# Fitting a minibinder to a YbjN domain

How does a small protein grip a surface that is greasy in some places and charged in others? This site on a YbjN domain-containing protein from Bacillales spreads hydrophobic, acidic and basic side chains across helices, strands and loops. A binder has to cover nonpolar surface while finding partners for the polar groups it takes out of water.

Target sequence: MSNVAEFRDFLTSEKIYMNELNEDGTTFFRAEQKLKDGWKVLLVFAFNQDENVADLFCFNVAELKNPDKMQAVHTLLNEYNANFRYSKLYEENGTISIRYSYSIEGEFIPDLAFRKLIMLLETAQQVYPRLMEVIWS

Starting minibinder, 79 residues: MKKKVKQMFNIKYFKGYFLKMLKEAMGEDAKLGRKKRILLKIVDENGNERELEGEFTLEEVEKILESLDNDDVEFFVEE

Co-folded model of the target and the binder:
């Protein structure tokens, strides 16, 4: 059974709904989630074509519209990246997101993989207040 | 502090995961079908907040969640 199929079966068995999409051999599983502050993020679990690399995202954790705050935001992201073991925070075109990628070596374990995606959501919830303070300071 | 601040989960997407986490937080009481003091914070899709606090079994919480859809929920369990 493919890793994509195992992940799909896991989601079904756990009564977790994610929108499945396939594009150019890449399979994505997507779900929207609000932070406690009401801000909506997008969780994505992606398999490459060979299903041996998983790319995980928590998109749109924050939006930076004021370019004067860009340096302060980048400094804060660097501080977080130095402290988080796995989560990588980044700014791209004014949007702050979080990612984590890993090679799937040996047996794919869907429960463990899904917990890694939840780790990104937990990171987003943790960093959101300070990001807002810096962005709107 | 007995309760920990946790992120909310959208029930449309994550009902099963929410219940799994609640089951773990309730410990043996969930396994034995016992009631535990639980606070549910529910935010509907318009941002309206409400709280349900009481003595619930895991099954009773599951039935409460069946009435929800695009709502975000957080639980707190008394230790």
């Amino acid at each position: 059974m493919s890793n994509v199929a195992e992940f799909r079966d896991f989601l079904t068995s756990e009564k977790i709904y994610m929108n499945e999409l396939n594009e150019d051999g890449t399979t994505f599983f997507r779900a929207e989630q609000k932070l406690k502050d009401g801000w909506k993020v997008l969780l994505v679990f992606a398999f490459n074509q060979d299903e041996n690399v998983a790319d995980l995202f928590c998109f749109n954790v924050a939006e930076l519209k004021n370019p004067d705050k860009m340096q302060a935001v980048h400094t804060l992201l660097n501080e977080y990246n130095a402290n988080f073991r796995y989560s990588k925070l980044y700014e791209e075109n004014g949007t702050i997101s979080i990612r984590y990628s890993y090679s799937i070596e040996g047996e794919f374990i869907p429960d463990l993989a899904f917990r890694k995606l939840i780790m990104l959501l937990e990171t987003a919830q943790q960093v959101y207040p300070r990001l807002m303070e810096v962005i709107w300071s | 502090m007995k309760k920990k601040v946790k992120q909310m989960f959208n029930i449309k997407y994550f009902k099963g995961y929410f219940l799994k986490m609640l089951k773990e937080a309730m410990g043996e009481d969930a396994k034995l079908g016992r009631k535990k003091r639980i606070l549910l914070k529910i935010v509907d899709e318009n941002g309206n907040e409400r709280e349900l606090e009481g003595e619930f079994t895991l099954e009773e919480v599951e039935k409460i969640l069946e009435s929800l859809d695009n709502d975000d929920v957080e639980f707190f369990v008394e230790e």

All structures and binding effects here are computed by a model, not measured. Each mutant is made from the running best, initially the starting design, and compared with it. Its changes carry forward only if the modelled interface improves.

## K20W

What happens when a lysine in the binder's first helix becomes tryptophan?

Prediction: The modelled interface deteriorates sharply. Binder K20 forms salt bridges with target E14 and D111, despite the like charge of target R115 nearby. With W20, the binder cannot be placed reliably, probably because a bulky neutral ring cannot pair with those acids.

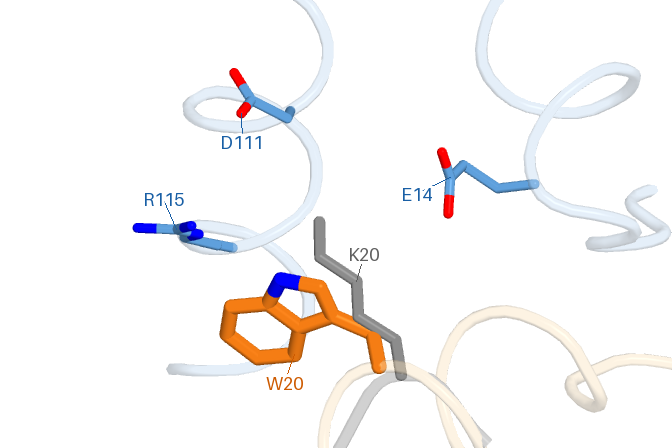
K20W, with the old side chain in gray, the new one in orange, and target E14, D111 and R115 in blue. In every panel, a dashed line is a polar contact in that particular model; the text follows the consensus of the predictions, so the two can differ.

## G16P

Can proline stand in for glycine in the same helix?

Prediction: No, the modelled interface deteriorates greatly. Binder G16 makes a backbone hydrogen bond with the backbone of target K15, whereas the mutant has no dependable pose. Proline lacks an amide hydrogen and restricts the backbone, and either could disrupt that bond.

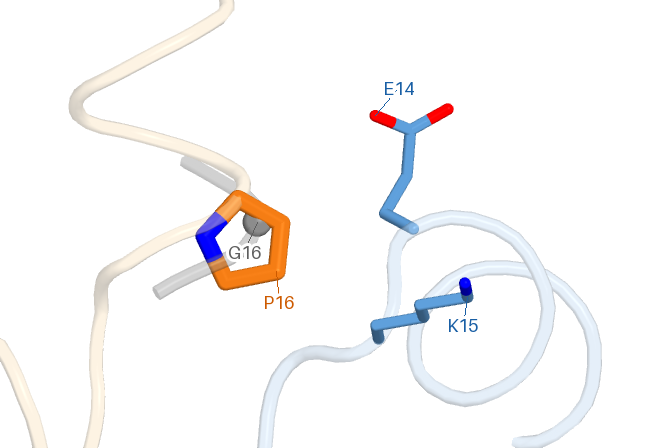
G16P beside target E14 and K15.

## K15R

Does exchanging lysine for arginine matter one position earlier?

Prediction: The modelled interface is essentially unchanged, so the lysine stays. Both side chains are long and positive, and both merely graze target K15.

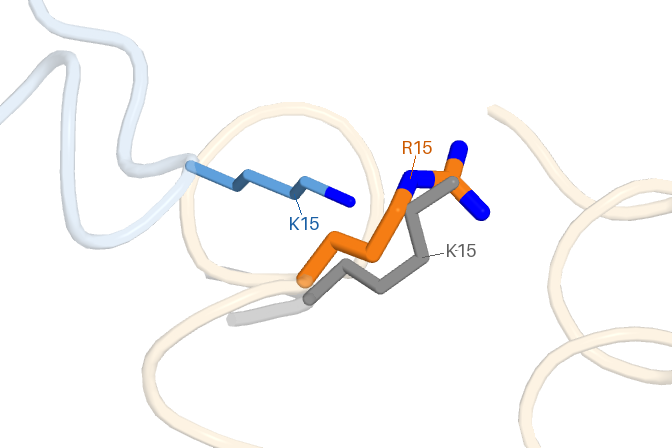
Binder K15R beside target K15.

## D72V

How does valine fare in place of aspartate in the binder's fourth strand?

Prediction: The modelled interface deteriorates. Binder D72 hydrogen-bonds to target Q33 and rests against K34. Valine's side chain cannot form that bond, which may explain why the binder's placement becomes uncertain.

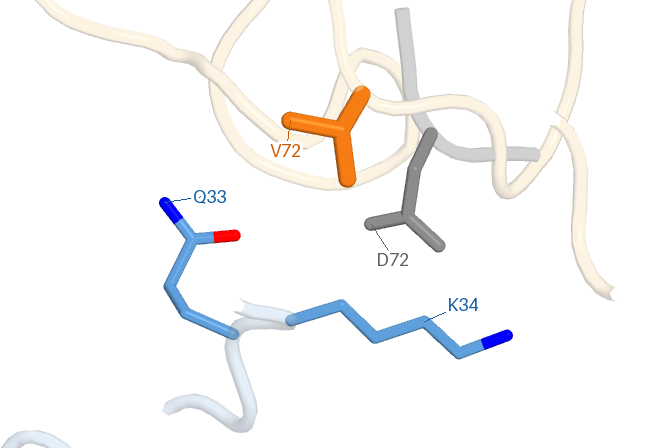
D72V with target Q33 and K34.

## Q7L

What if a glutamine in the binder's N-terminal loop becomes leucine?

Prediction: The modelled interface holds about level, and Q7 stays. Leucine keeps glutamine's contacts with target L121 and Q125 and adds E122. Binder V5 also reaches target Q125 and Q126, while binder E74 stops packing against target K36. Extra contact need not bring a net gain.

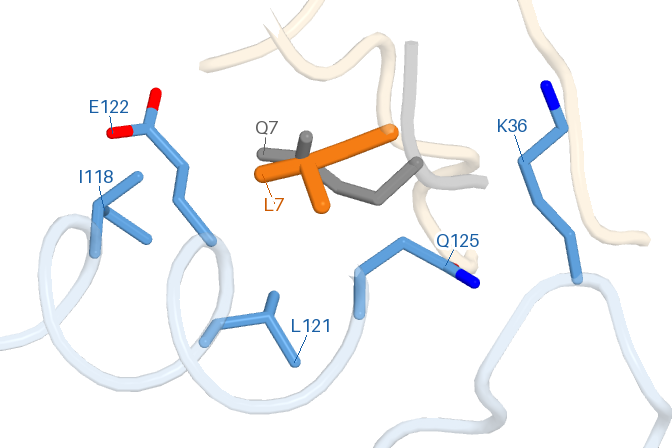
Q7L with target K36, I118, L121, E122 and Q125.

## F14S

What follows when the loop phenylalanine just before the first helix becomes serine?

Prediction: A large deterioration of the modelled interface follows. Binder F14 nestles among target I16, A31, Q33, L43 and F114, while the serine mutant has no convincing placement. A small polar group presumably leaves this mostly hydrophobic pocket unfilled.

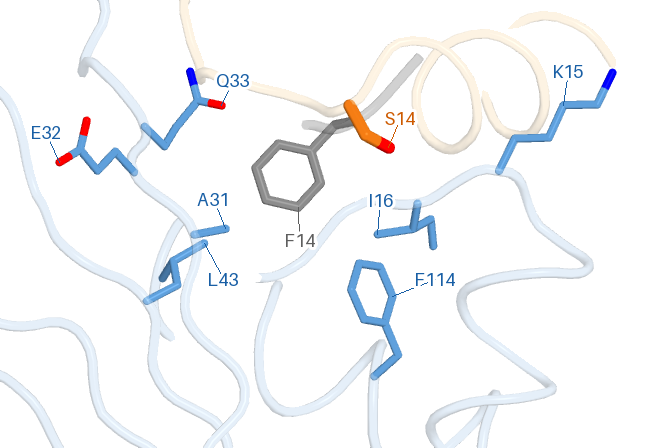
F14S laid onto the earlier design's pose, among target residues including I16, A31, L43 and F114.

## K6S

And if serine instead replaces a lysine in the N-terminal loop?

Prediction: The modelled interface improves, and K6S enters the running best. Binder K6 only brushes target K36, but S6 makes a backbone hydrogen bond to it. Removing a positive charge may ease the approach to that lysine. Elsewhere, binder Y13 loses its packing with target E32.

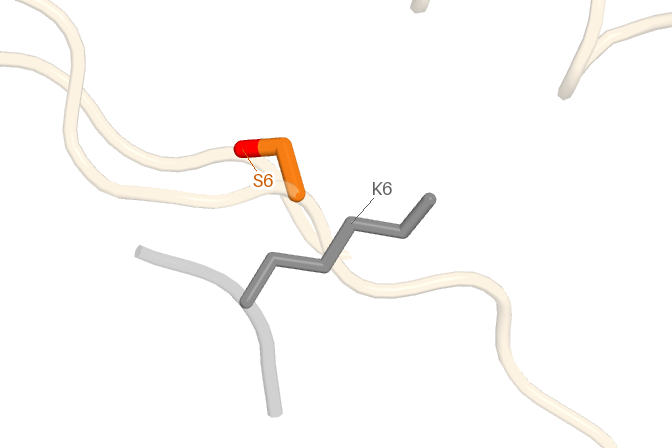
K6S, with no target residue close enough to be drawn.

## G16W

How does the first helix respond to tryptophan in place of its glycine?

Prediction: The modelled interface deteriorates severely. Where G16 bonds to the backbone of target K15, W16 leaves no trustworthy pose. Taken with proline, this suggests that the close approach needs glycine's small size or backbone freedom.

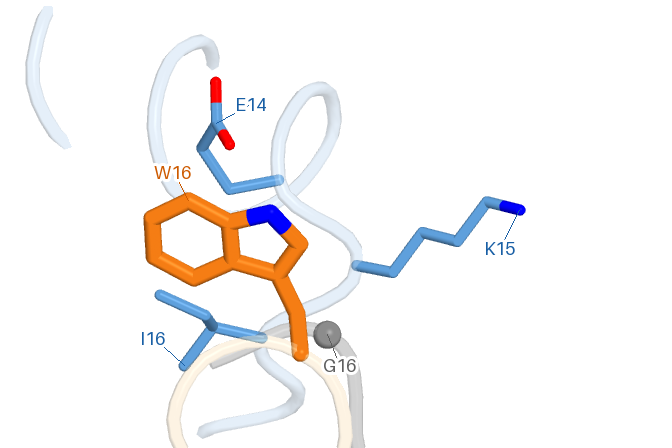
G16W beside target E14, K15 and I16.

## S6N, F14Q and E45Q

What do amide side chains at three loop positions do together?

Prediction: They make the modelled interface deteriorate steeply, leaving the pose uncertain. Beforehand, binder S6 bonds to target K36, binder F14 fills the pocket, and binder E45 skims target K34. Losing the ring is the likeliest cause, given F14S, but this mutant does not separate the changes.

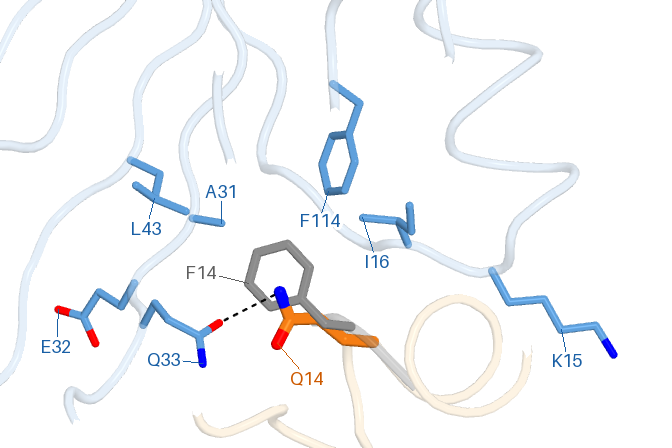
F14Q among target residues including I16, A31, L43 and F114.

## M21V

Does swapping methionine for valine in the first helix make a difference?

Prediction: Yes, the modelled interface improves, and V21 joins S6 in the running best. Neither methionine nor valine touches the target steadily, although binder Y13 regains its packing with target E32. The effect may be indirect, since contacts at position 21 do not explain it.

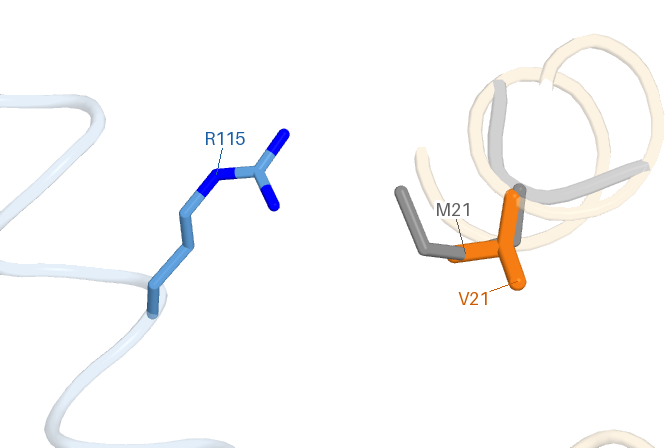
M21V with target R115.

## F76E

What about glutamate for phenylalanine in the fourth strand?

Prediction: Here the modelled interface deteriorates. Neither residue has a lasting contact with the target, so the contacts offer no explanation. Replacing an aromatic ring with a charge might unsettle the binder's own fold.

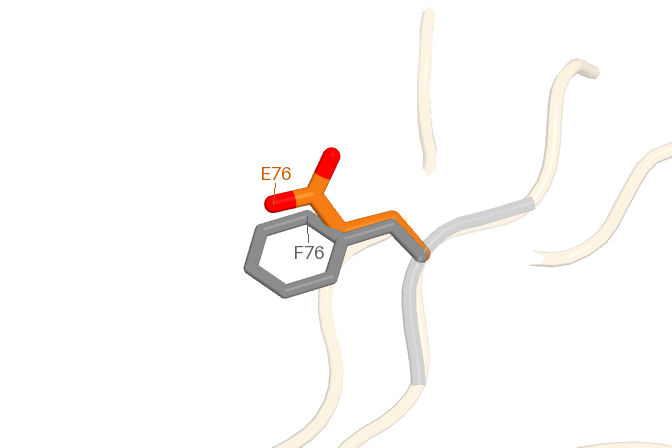
F76E, with no target residue near enough to draw.

## F9V

How does valine compare with phenylalanine in the N-terminal loop?

Prediction: With valine, the modelled interface deteriorates greatly. Binder F9 lightly touches target Q33, I118 and L121, and V9 no longer reaches I118. Binder Q7 gains packing with target L121, but the bond from binder S6 to target K36 disappears, as does the packing of binder Y13 against target A31 and E32. The ring may brace the whole loop.

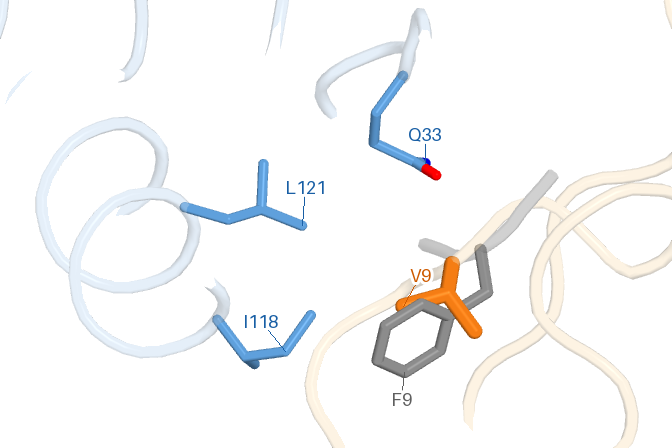
F9V with target Q33, I118 and L121.

## Q7L, F9T and K15Y

What results from leucine and threonine in that loop, plus tyrosine in the first helix?

Prediction: The modelled interface deteriorates heavily. Binder Q7 now lies against target E122, and L7 adds L121 and Q125. Binder T9 loses the light touch on target I118, which binder F14 now contacts, and Y15 still only grazes target K15.

Binder S6 and M8 lose their backbone bonds to target K36 and Q33 respectively, and M8 loses its packing with K36. The resemblance to F9V points toward position 9 without proving it responsible.

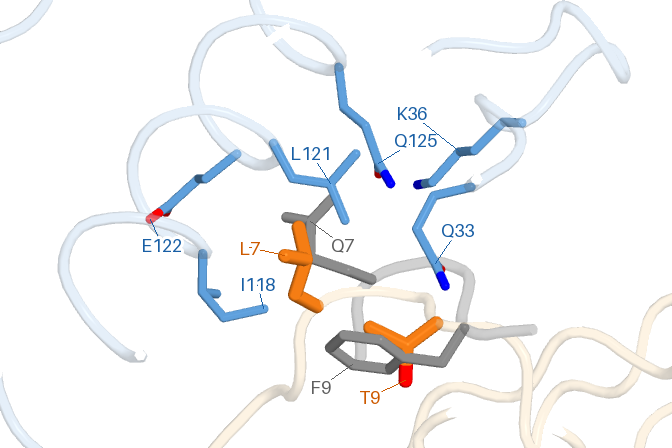
Q7L and F9T with target residues including Q33, K36, I118 and L121.

## K15P, L32K and T57S

Where do proline in the first helix, lysine in the second and serine in a loop lead?

Prediction: The modelled interface improves, and all three changes pass into the running best. Binder K15 only skims target K15, whereas P15 rests against target Y17. Binder positions 32 and 57 make no steady target contact before or after.

Binder F14 trades target Q33 for M18, binder D44 gains a backbone hydrogen bond to target K34, and binder Y13 stops packing against target Y17. Proline suits both the start of a helix and an aromatic neighbour, but its share of the gain is not isolated.

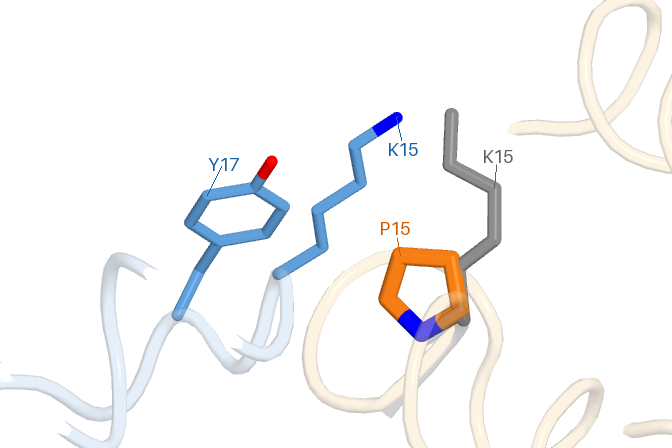
Binder K15P beside target K15 and Y17.

## Y13Q, Y17R and E62D

What if tyrosines in the loop and first helix become glutamine and arginine, while a third-helix acid shortens?

Prediction: The modelled interface deteriorates drastically, and no reliable pose emerges. In the running best, binder Y13 pairs backbones with target Y17 and contacts A31 and E32. Binder Y17 covers target I16, F114 and I118, while binder E62 hardly reaches target K15. Lost aromatic packing is a plausible cause, though no single change can be blamed.

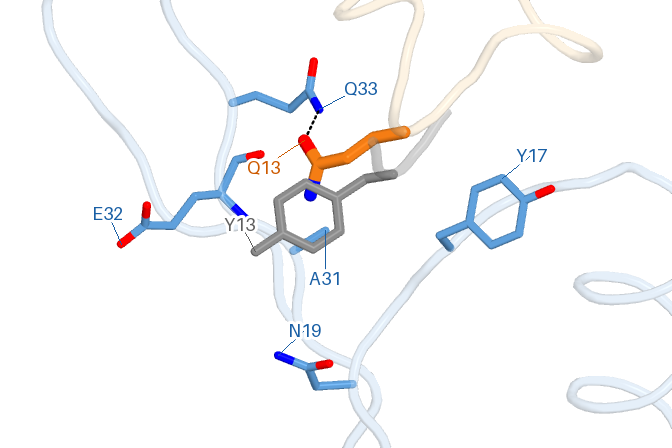
Y13Q with target Y17, N19, A31, E32 and Q33.

## G16P beside P15

Does proline at position 16 behave differently now that another proline precedes it?

Prediction: No, the modelled interface again deteriorates sharply. Binder G16 still bonds to the backbone of target K15, and replacing it again leaves the pose in doubt. The preference for glycine appears to survive the neighbouring change.

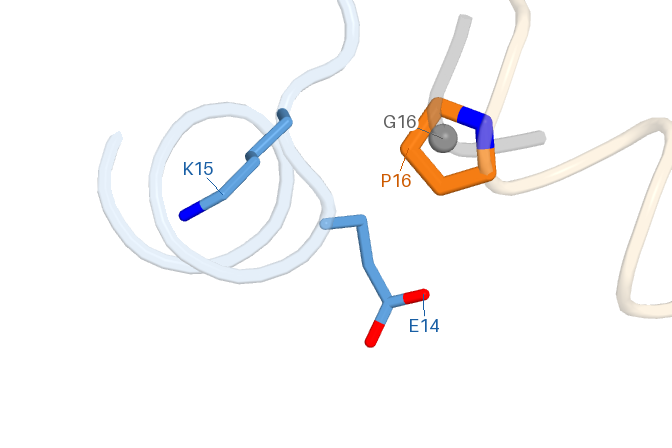
G16P with target E14 and K15.

## D72Q

How does glutamine serve in place of the fourth strand's aspartate?

Prediction: The deterioration of the modelled interface is large. Q72 keeps the hydrogen bond to target Q33 and the packing with K34, but lacks the salt bridge that D72 now makes with K34. Binder F14, D44 and E74 also lose, respectively, packing with target M18, the backbone bond to K34 and packing with K36. As valine also fares worse, the negative charge probably matters.

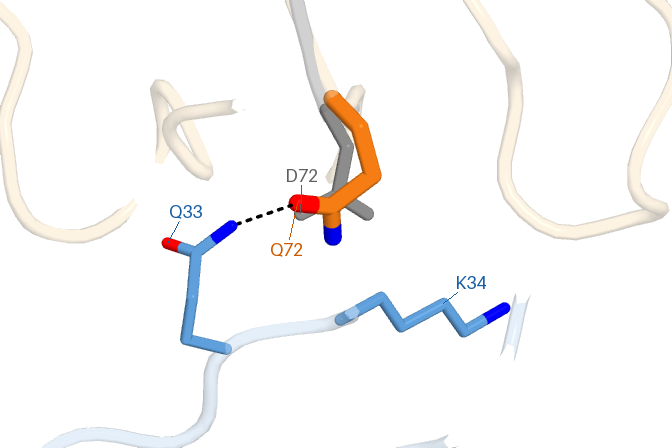
D72Q beside target Q33 and K34.

## Q7E, Y17N and E45K

What comes of altering two loop charges and putting asparagine in the first helix?

Prediction: The modelled interface deteriorates strongly, and the binder shifts. Binder E7 loses glutamine's contacts with target E122 and Q125. Binder N17 keeps target F114 but gives up I16 and I118, and binder K45 loses a faint touch on target K34.

Binder S6 and N10 also lose their backbone bonds to target K36 and Q33, and binder F14 leaves target M18. A smaller residue at 17 may undermine the seating, but the charge changes could contribute too.

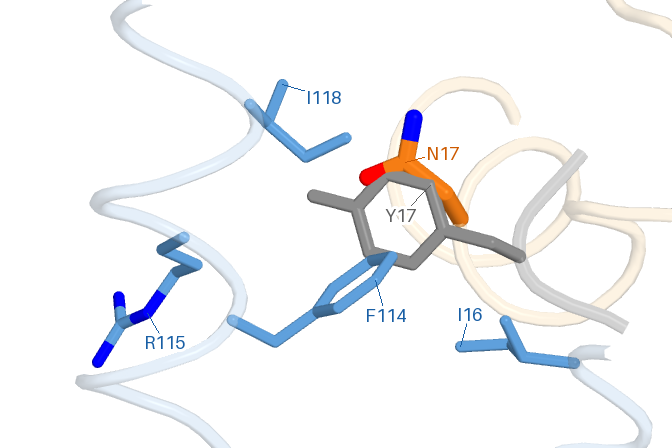
Binder Y17N with target I16, F114, R115 and I118.

## Q7H, F14W and D44W

What is the effect of histidine and tryptophan in the loop, with another tryptophan in the second strand?

Prediction: Together they cause the modelled interface to deteriorate severely, with no credible placement. Beforehand, binder Q7 contacts target E122 and Q125, binder F14 occupies the pocket, and binder D44 has a backbone bond to target K34. Tryptophan may overfill the pocket, although either other change could be responsible.

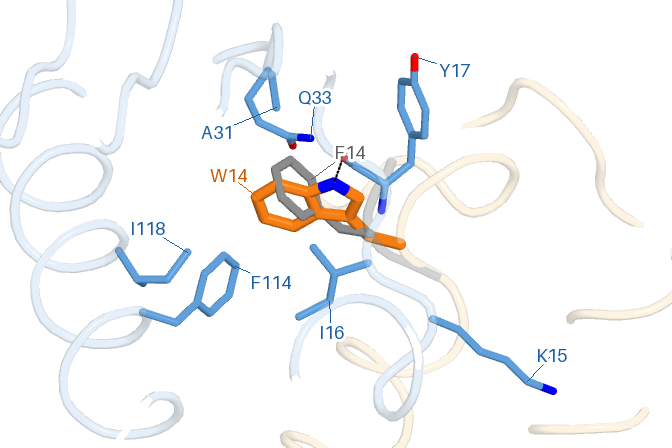
F14W among target residues including I16, A31, F114 and I118.

## What does this target want from a binder?

The best design overall carries K6S, K15P, M21V, L32K and T57S. Its modelled interface is greatly improved over the start and is predicted with confidence.

Final sequence: MKKKVSQMFNIKYFPGYFLKVLKEAMGEDAKKGRKKRILLKIVDENGNERELEGEFSLEEVEKILESLDNDDVEFFVEE

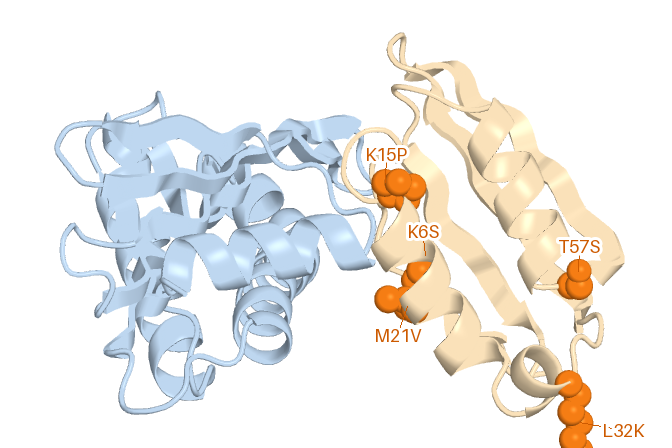
The final complex, with the target in pale blue, the binder in pale orange and the side chains that differ from the start as orange spheres.

The predictions favor an aromatic centre. Binder F14 sits among target I16, M18, A31, L43 and F114, and binder Y17 covers target I16, F114 and I118. Binder F9 meets target I118, while binder Y13 lies along target A31 and E32. The evidence is firmest for the phenylalanines, each of which is also changed alone.

Around that centre, they favor close backbone hydrogen bonding: binder G16 to target K15, Y13 to target Y17, M8 and N10 to target Q33, D44 to target K34, and S6 to target K36. Glycine suits position 16 and serine suits 6. Valine at 21 seems to help indirectly, and proline at 15 belongs to a favored combination.

They also favor complementary charges, with binder K20 facing target E14 and D111, binder D72 facing target K34, and binder E74, never itself changed, facing target K36. The changes to avoid, by these predictions, are shrinking the aromatic residues or making them polar, putting proline or bulk at 16, removing the charge at 20 or 72, and placing an acid at 76.